The target is an HPt domain-containing protein from Nonlabens.

Target sequence: MKKMTYDLSQIKNISDNDPDFIKMMVDTFVKEMPVDLERLAAAVVEEDRVNVHRFAHKMKPSLELFGLKSHEHAHNLEIWGKEDIQKDINEDFMILHQELENTLIELKRDF

Starting binder sequence: LGGLKFDTYEEARDFVLAALAEMNKLENPALSDEGDETYEEKMEKLKAYAREVVAVADNNEGKFPKLIDFLKKQGLHIL

This is the structural model for those sequences.
């Protein structure tokens, strides 16, 4: 039995289970999140705090809305980018990257 | 735009989906990357649109509350 990394309960609740709303939200997520993830990855490699903040900030509401636990890791990246915190952010990014890649595979399979 | 009032769920839904798409386009450099626009100009366009989104949500407060609360939160996230 496959365990899904996503949870559509919030999207369903917002729209009273409107299938057109749900599908449009999924299609937008599948289209846009890979682009955001690539840009975040490049910013993490370059240790570019401004762009790490920018892309983590942009991604965070979608990660929360789709129930991904790694929205917490996006928050950590966002704060690191905004504040002069000295830490290795690669673990937060790797966790986010792995979960989001799994979610994209699952959504494309299920929708 | 701030004067828009929704009579039906479908009107509200269609606006929410269109607003999300527009904010996503404005915030995504690949979809709105114009050679002549600076980062600050792009951000100001995004924030101007987000302010209109919040105004629409406020103008429809109490209607379709879960959907309208969601819309407002998305606009506020930009600001």
């Amino acid at each position: 039995m496959k365990k899904m990394t996503y949870d559509l309960s919030q999207i369903k609740n917002i729209s009273d289970n409107d299938p057109d709303f749900i599908k449009m939200m999924v299609d937008t997520f599948v289209k846009e999140m890979p682009v955001d993830l690539e840009r975040l990855a490049a910013a993490v490699v370059e240790e570019d705090r401004v762009n790490v903040h920018r892309f983590a900030h942009k991604m965070k509401p979608s990660l929360e809305l789709f129930g991904l636990k790694s929205h917490e890791h996006a928050h950590n990246l966002e704060i690191w980018g905004k504040e002069d915190i000295q830490k290795d952010i690669n673990e937060d990014f790797m966790i986010l990257h792995q979960e989001l890649e799994n979610t994209l595979i699952e959504l494309k399979r299920d929708f | 735009l701030g004067g828009l009032k929704f009579d039906t769920y479908e009107e509200a839904r269609d606006f929410v989906l269109a607003a999300l798409a527009e904010m996503n386009k404005l915030e995504n450099p690949a979809l709105s990357d114009e050679g002549d626009e600076t980062y600050e100009e792009k951000m100001e366009k995004l924030k101007a649109y987000a302010r209109e989104v919040v105004a629409v949500a406020d103008n429809n407060e109490g209607k379709f509350p879960k959907l309208i609360d969601f819309l407002k939160k998305q606009g506020l996230h930009i600001l």

All structures and outcomes here are computed by a model, and none has been measured.

## Trial 1

The binder's Lys25, in helix 1, has no lasting contact with the target. Were it changed to Glu, how would the binder fare against the template, the best design so far?

Likely on par. Glu25 makes no lasting contact either, which probably explains why reversing the charge matters so little. The starting design remains the template.

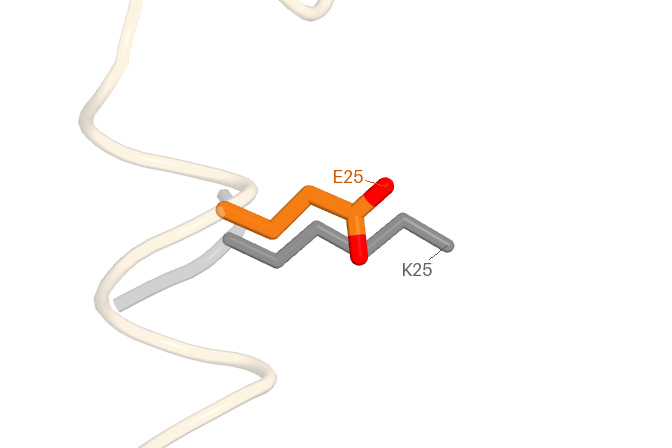
Lys25 to Glu, with no target residue near enough to draw; close-ups show the old side chain gray, the new one orange and target residues blue. Here and below, any dashes link polar atoms that lie close in one sampled model; the text follows the consensus of the predictions, so the two can differ.

## Trial 2

Phe70, in the binder's helix 3, rests against the target's Ile14, Met25 and Leu65. Does changing Phe70 to Leu make the association less stable?

No, predicted stability is about the same. Leu70 keeps Ile14 and Leu65 but loses Met25, while the binder's Leu67 picks up Ile14. The binder's Lys66 loses its salt bridge to Asp16, and its Pro29 leaves Phe55. A smaller hydrophobic side chain seems adequate on this oily patch. The template keeps Phe70.

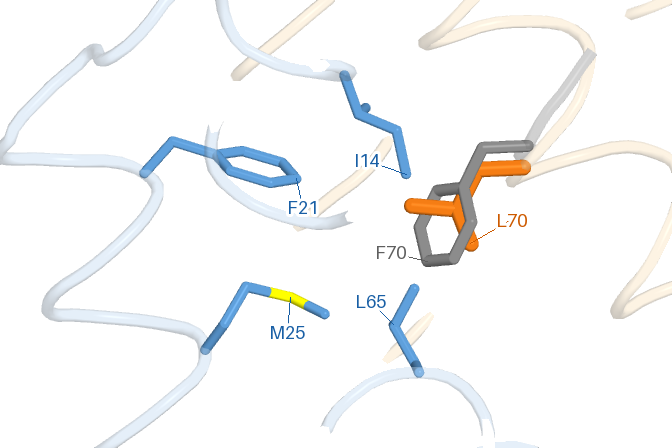
Phe70 to Leu, with the target's Ile14, Phe21, Met25 and Leu65.

## Trial 3

Neither Asp33, in a binder loop, nor Gly75, in helix 3, touches the target steadily. Is changing Asp33 to Pro and Gly75 to Ala deleterious to binding?

No, the pair is predicted to be advantageous. Neither new residue has a steady contact, so direct interactions do not explain the gain. Proline can stiffen a loop and alanine favors a helix more than glycine does, so the binder may hold its shape better, though neither change can be credited alone. Both enter the template.

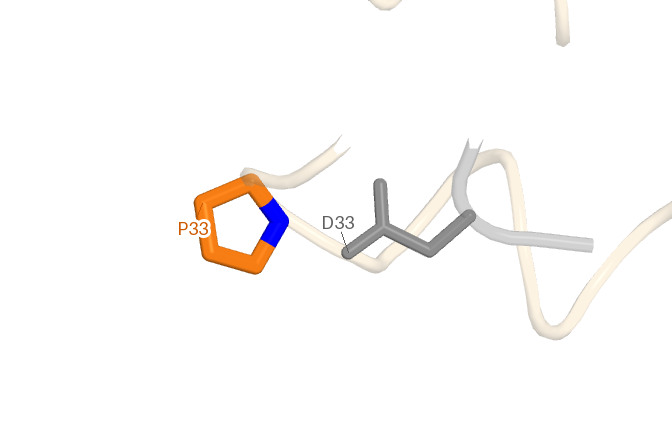
Asp33 to Pro, with the old binder laid onto the new pose and no target residue within drawing range.

## Trial 4

In the binder's helix 1, Leu20 lies against the target's Met25, and Asn28 hydrogen bonds to its Glu32. Would changing Leu20 to Ala and Asn28 to Asp hurt how the binder sticks?

Yes, it is predicted to hurt. Ala20 falls short of Met25, although the binder's Leu17 now reaches it. Asp28 loses the hydrogen bond and brings a negative charge close to the target's Asp36. Lost hydrophobic packing and charge repulsion are both plausible causes, and neither change is kept.

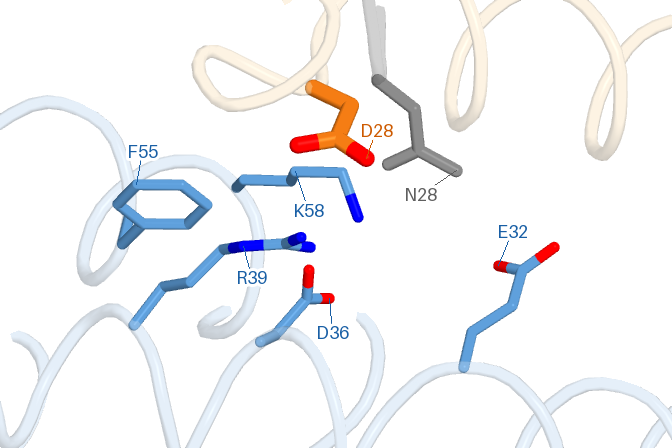
Asn28 to Asp, with the target's Glu32, Asp36, Arg39, Phe55 and Lys58.

## Trial 5

The binder's Glu27, in helix 1, leans on the target's Lys58. Which direction does binding move when Glu27 changes to Tyr?

Upward, by prediction. Tyr27 also lies against Lys58, and the gain comes even though the binder's Asn24 loses its hydrogen bond to Lys58 and its packing with Glu32. An aromatic ring may cover lysine's long hydrocarbon stem better than glutamate does, and it can also attract the positive tip. Tyr27 joins Pro33 and Ala75 in the template.

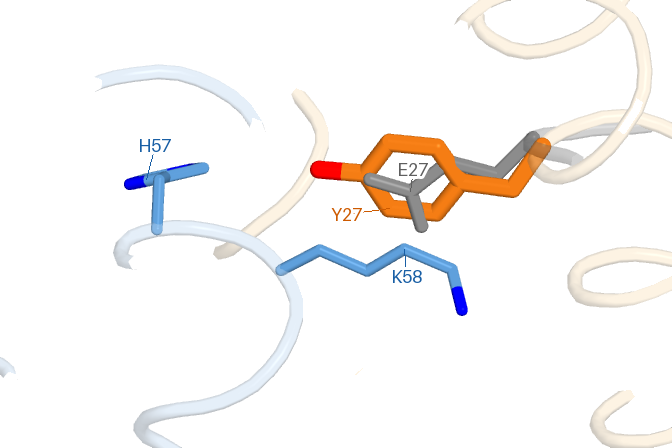
Glu27 to Tyr, with the target's His57 and Lys58.

## Trial 6

Tyr39, in the binder's helix 2, packs against the target's Arg54. Lys66, in helix 3, touches the target's Asn13 and Ile14, hydrogen bonds to the Asn13 backbone and forms a salt bridge with Asp16. How would a binder with Tyr39 to Gly and Lys66 to Phe fare?

Likely worse than the template. Gly39 has no side chain to offer Arg54, and Phe66 retains only Ile14. The cost could come from lost packing, lost polar bonds or a helix loosened by glycine. Both changes are dropped.

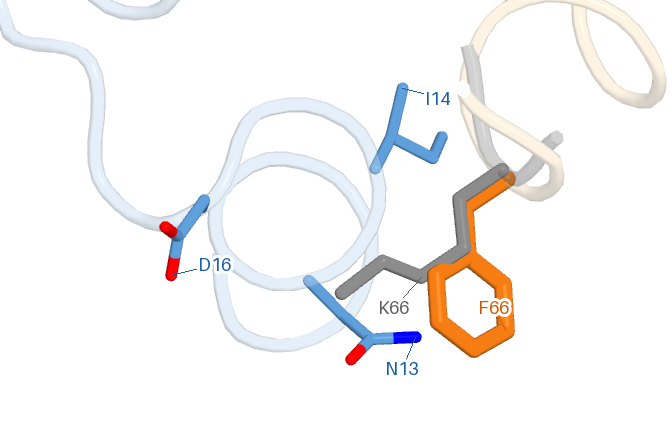
Lys66 to Phe, with the target's Asn13, Ile14 and Asp16.

## Trial 7

Along the template's helix 1, Leu17 meets the target's Phe21 and Met24, while Leu31 sits against its Arg54, Phe55 and Lys58. Does changing Leu17 to Glu and Leu31 to Glu make the association less stable?

Yes, it is predicted to become less stable. Glu17 keeps only Met24, and Glu31 makes no steady contact despite the positive residues in that area. The binder's Asn28 loses its hydrogen bonds to Glu32 and Lys58, with Asn24 taking up contact there instead. Charged groups are probably poor replacements for leucines that cover phenylalanine rings. Both leucines stay.

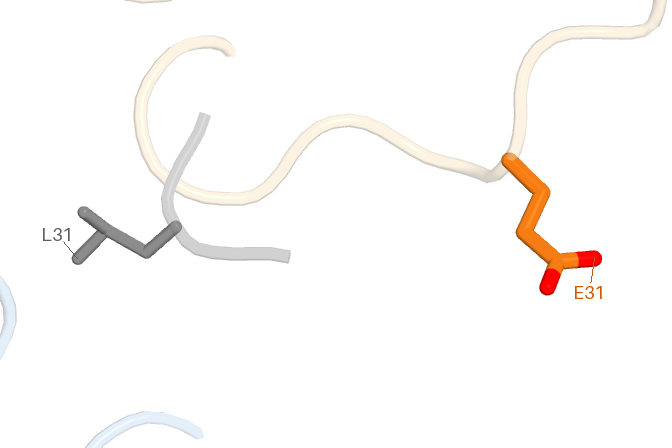
Leu31 to Glu, with the old binder overlaid on the new pose and no target residue close enough to show.

## Trial 8

The binder's Tyr39 lies against the target's Arg54 from helix 2. Is changing Tyr39 to Phe deleterious to binding?

No, it is predicted to be neutral. Phe39 preserves the contact with Arg54, suggesting that the ring does the work and the hydroxyl adds little. The template retains Tyr39.

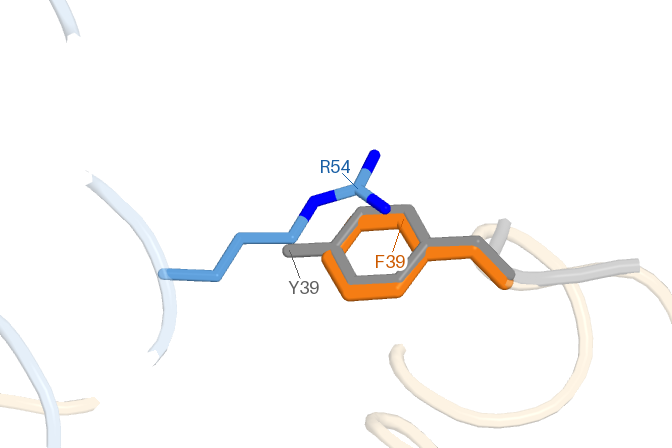
Tyr39 to Phe, with the target's Arg54.

## Trial 9

In the binder's helix 3, Leu67 contacts the target's Phe21, and Gln74 only grazes its Pro61. Would changing Leu67 to Ile and Gln74 to Trp hurt how the binder sticks?

No, there is likely no real effect. Ile67 holds Phe21 and adds Ile14, while Trp74 settles against Pro61 and Ser62. The added contacts bring no clear predicted gain, and they do not reveal why. Neither change is carried forward.

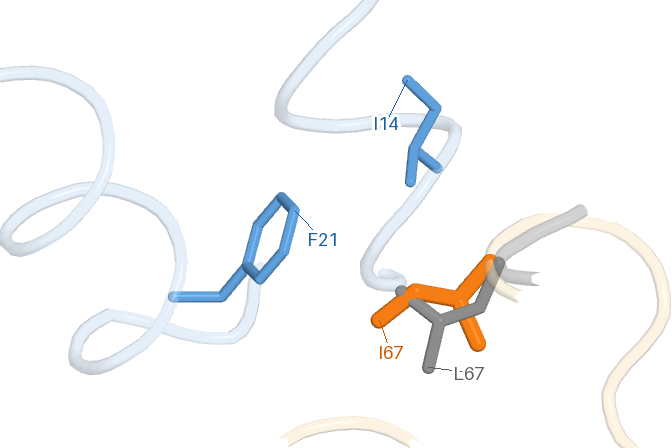
Leu67 to Ile, with the target's Ile14 and Phe21.

## Trial 10

From helix 3, the binder's Lys66 touches the target's Asn13 and Ile14, bonds to the Asn13 backbone and pairs with Asp16. Which direction does binding move when Lys66 changes to Asn?

Nowhere; predicted binding stays flat. Asn66 keeps the backbone hydrogen bond and the Ile14 contact but gives up the salt bridge. That charge pair therefore looks dispensable, and its loss alone is unlikely to explain trial 6. The template is unchanged.

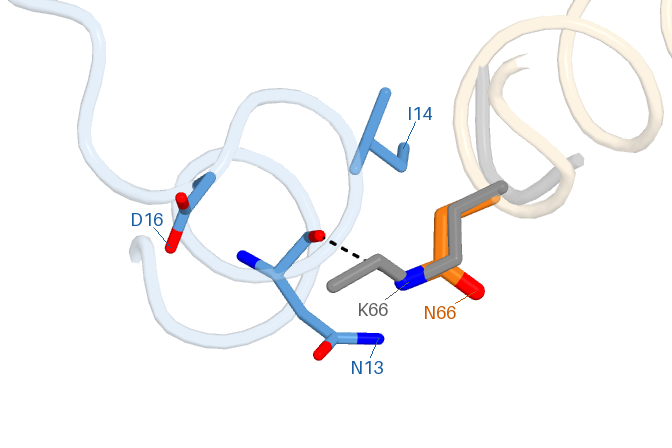
Lys66 to Asn, with the target's Asn13, Ile14 and Asp16.

## Trial 11

In the current template, Phe70 of helix 3 touches the target's Phe21 as well as Ile14, Met25 and Leu65. Were the binder to carry Phe70 to Leu in this setting, how would it fare?

Likely on par with the template. Leu70 holds Ile14 and Leu65 while letting go of Phe21 and Met25. As in trial 2, hydrophobic character seems to matter more than the ring's full reach. Phe70 stays.

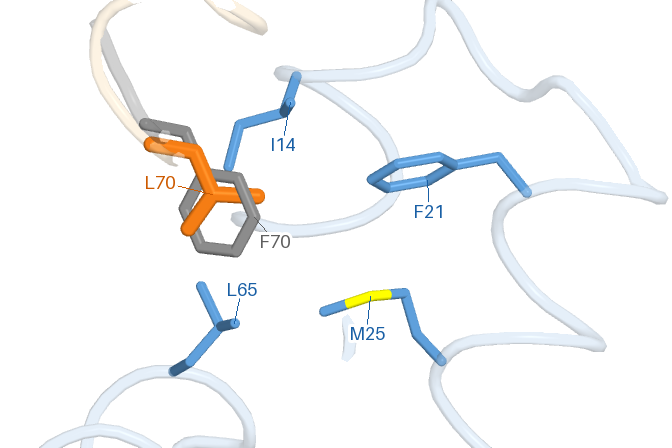
Phe70 to Leu in the updated template, with the target's Ile14, Phe21, Met25 and Leu65.

## Trial 12

The binder's Leu17, in helix 1, nestles against the target's Phe21 and Met24. Does changing Leu17 to Phe make the association less stable?

No, computed stability is about the same. Phe17 touches the same partners, so this hydrophobic surface apparently accepts a larger nonpolar side chain without rewarding it. The template keeps Leu17.

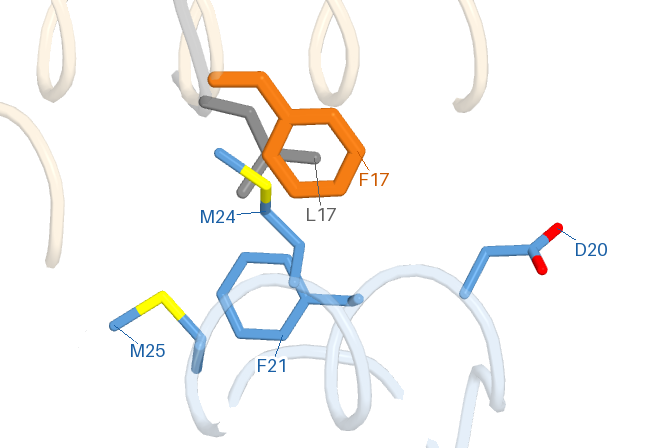
Leu17 to Phe, with the target's Asp20, Phe21, Met24 and Met25.

## Trial 13

The binder's Tyr39, in helix 2, rests on the target's Arg54, and its Phe70, in helix 3, covers Ile14, Phe21, Met25 and Leu65. Is changing Tyr39 to Leu and Phe70 to Tyr deleterious to binding?

Yes, it is predicted to be strongly deleterious. Leu39 still touches Arg54, and Tyr70 loses only Phe21. The binder's hydrogen bonds from Asn28 to Lys58 and from Lys66 to the Asn13 backbone also disappear.

Leu70 gave up Phe21 without a predicted penalty, so that loss is a poor explanation. Tyrosine may instead push a polar hydroxyl into the oily patch, or Arg54 may prefer a ring to leucine. The trial cannot separate these, and both changes are discarded.

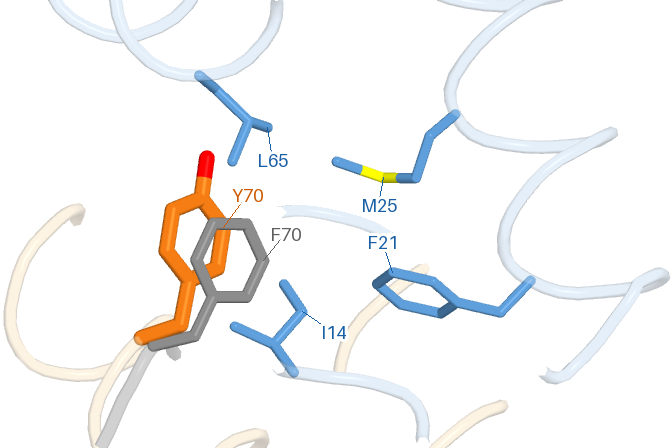
Phe70 to Tyr, with the target's Ile14, Phe21, Met25 and Leu65.

## Trial 14

In the binder's helix 1, Leu17 contacts the target's Phe21 and Met24, and Leu31 contacts Arg54, Phe55 and Lys58. Would changing Leu17 to Gln and Leu31 to Asn hurt how the binder sticks?

Yes, the model expects it to hurt. Gln17 retains only Met24, Asn31 has no steady partner, and the binder's Asn28 again loses its bonds to Glu32 and Lys58. These uncharged residues repeat the pattern of trial 7, pointing to lost hydrophobic packing more than to charge, though either position could be responsible. The leucines remain.

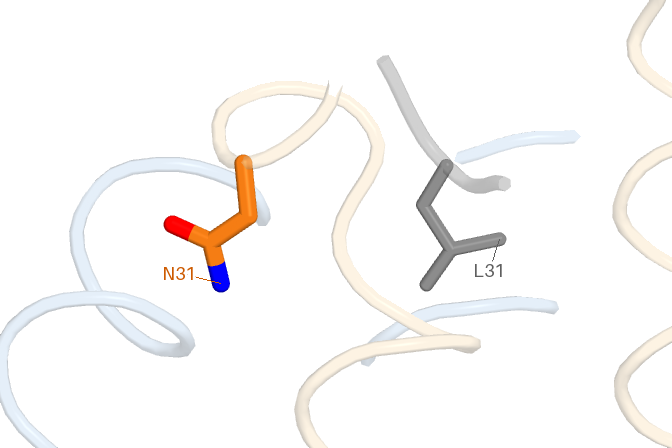
Leu31 to Asn, with the old binder laid onto the new pose and no target residue near enough to draw.

## Trial 15

The binder's Asn28, in helix 1, hydrogen bonds to the target's Glu32 and Lys58 and, through its own backbone, to Arg39. His77, in helix 3, packs against the target's His57 and Pro61, with side-chain and backbone hydrogen bonds to His57. Which direction does binding move with Asn28 to Asp and His77 to Gln?

Downward, in the prediction. Asp28 trades its hydrogen bonds for a salt bridge with Arg39, and Gln77 keeps only Pro61. The binder's Asn24 picks up Glu32, but the new interactions apparently cannot replace the lost ones. Asp28 also featured in trial 4, yet is never tested alone. Neither change is adopted.

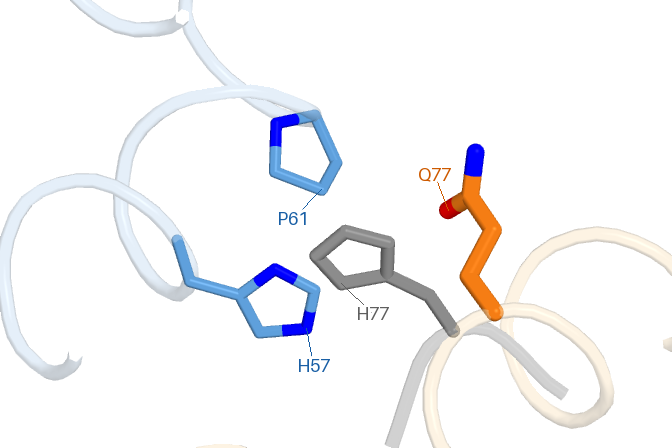
His77 to Gln, with the target's His57 and Pro61.

## Trial 16

Arg13, in the binder's helix 1, forms salt bridges with the target's Asp18 and Asp20 and lies against Phe21. Were the binder to carry Arg13 to Tyr, how would it fare?

Likely worse than the template. Tyr13 hydrogen bonds to Asp18 and touches Phe21, but cannot form salt bridges. The binder's Tyr9 also loses its hydrogen bond and packing with Asp18, and Leu17 loses Met24. This acidic spot probably favors a positive charge, and the ring may disturb its neighbors. Arg13 stays.

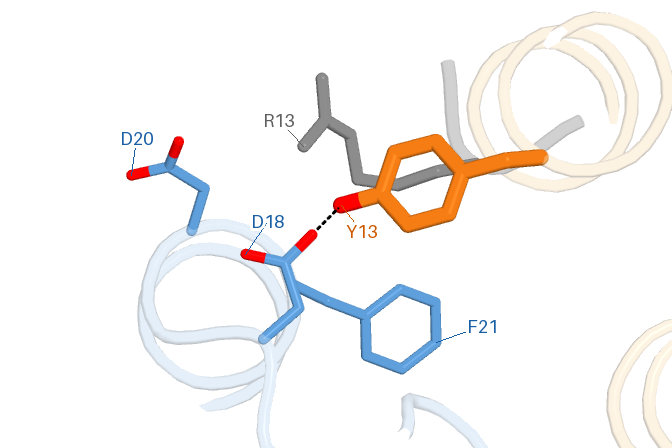
Arg13 to Tyr, with the target's Asp18, Asp20 and Phe21.

## What the predictions favor

The best design is the template from trial 5, carrying Glu27 to Tyr, Asp33 to Pro and Gly75 to Ala. It is predicted to bind better than the start, with a confidently modelled interface.

Final binder sequence: LGGLKFDTYEEARDFVLAALAEMNKLYNPALSPEGDETYEEKMEKLKAYAREVVAVADNNEGKFPKLIDFLKKQALHIL

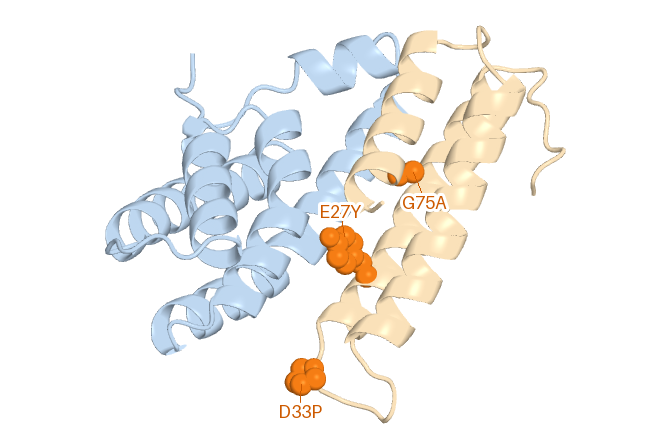
The final complex, with the target pale blue, the binder pale orange and side chains that differ from the start as orange spheres.

The predictions favor hydrophobic side chains at binder positions 17, 20, 67 and 70, covering the target's Ile14, Phe21, Met24, Met25 and Leu65. Leu and Phe serve about equally at 17 and 70. Around the target's Arg54, Phe55 and Lys58, they favor Leu31, Tyr27 and an aromatic ring at 39. Away from the interface, Pro33 and Ala75 help as a pair.

Among the binder's polar residues, the clearest preference is for Arg13 facing the target's Asp18 and Asp20. Asn28, bonded to Glu32 and Lys58, and His77, bonded to His57, also look worth keeping, while position 66 accepts Asn in place of Lys.

The predictions argue against Tyr at 13 and against making 17 and 31 polar together. Ala20, Asp28, Gly39, Leu39, Phe66, Tyr70 and Gln77 call for caution, though each appears only alongside another change, with Leu39 and Tyr70 together giving the largest predicted loss.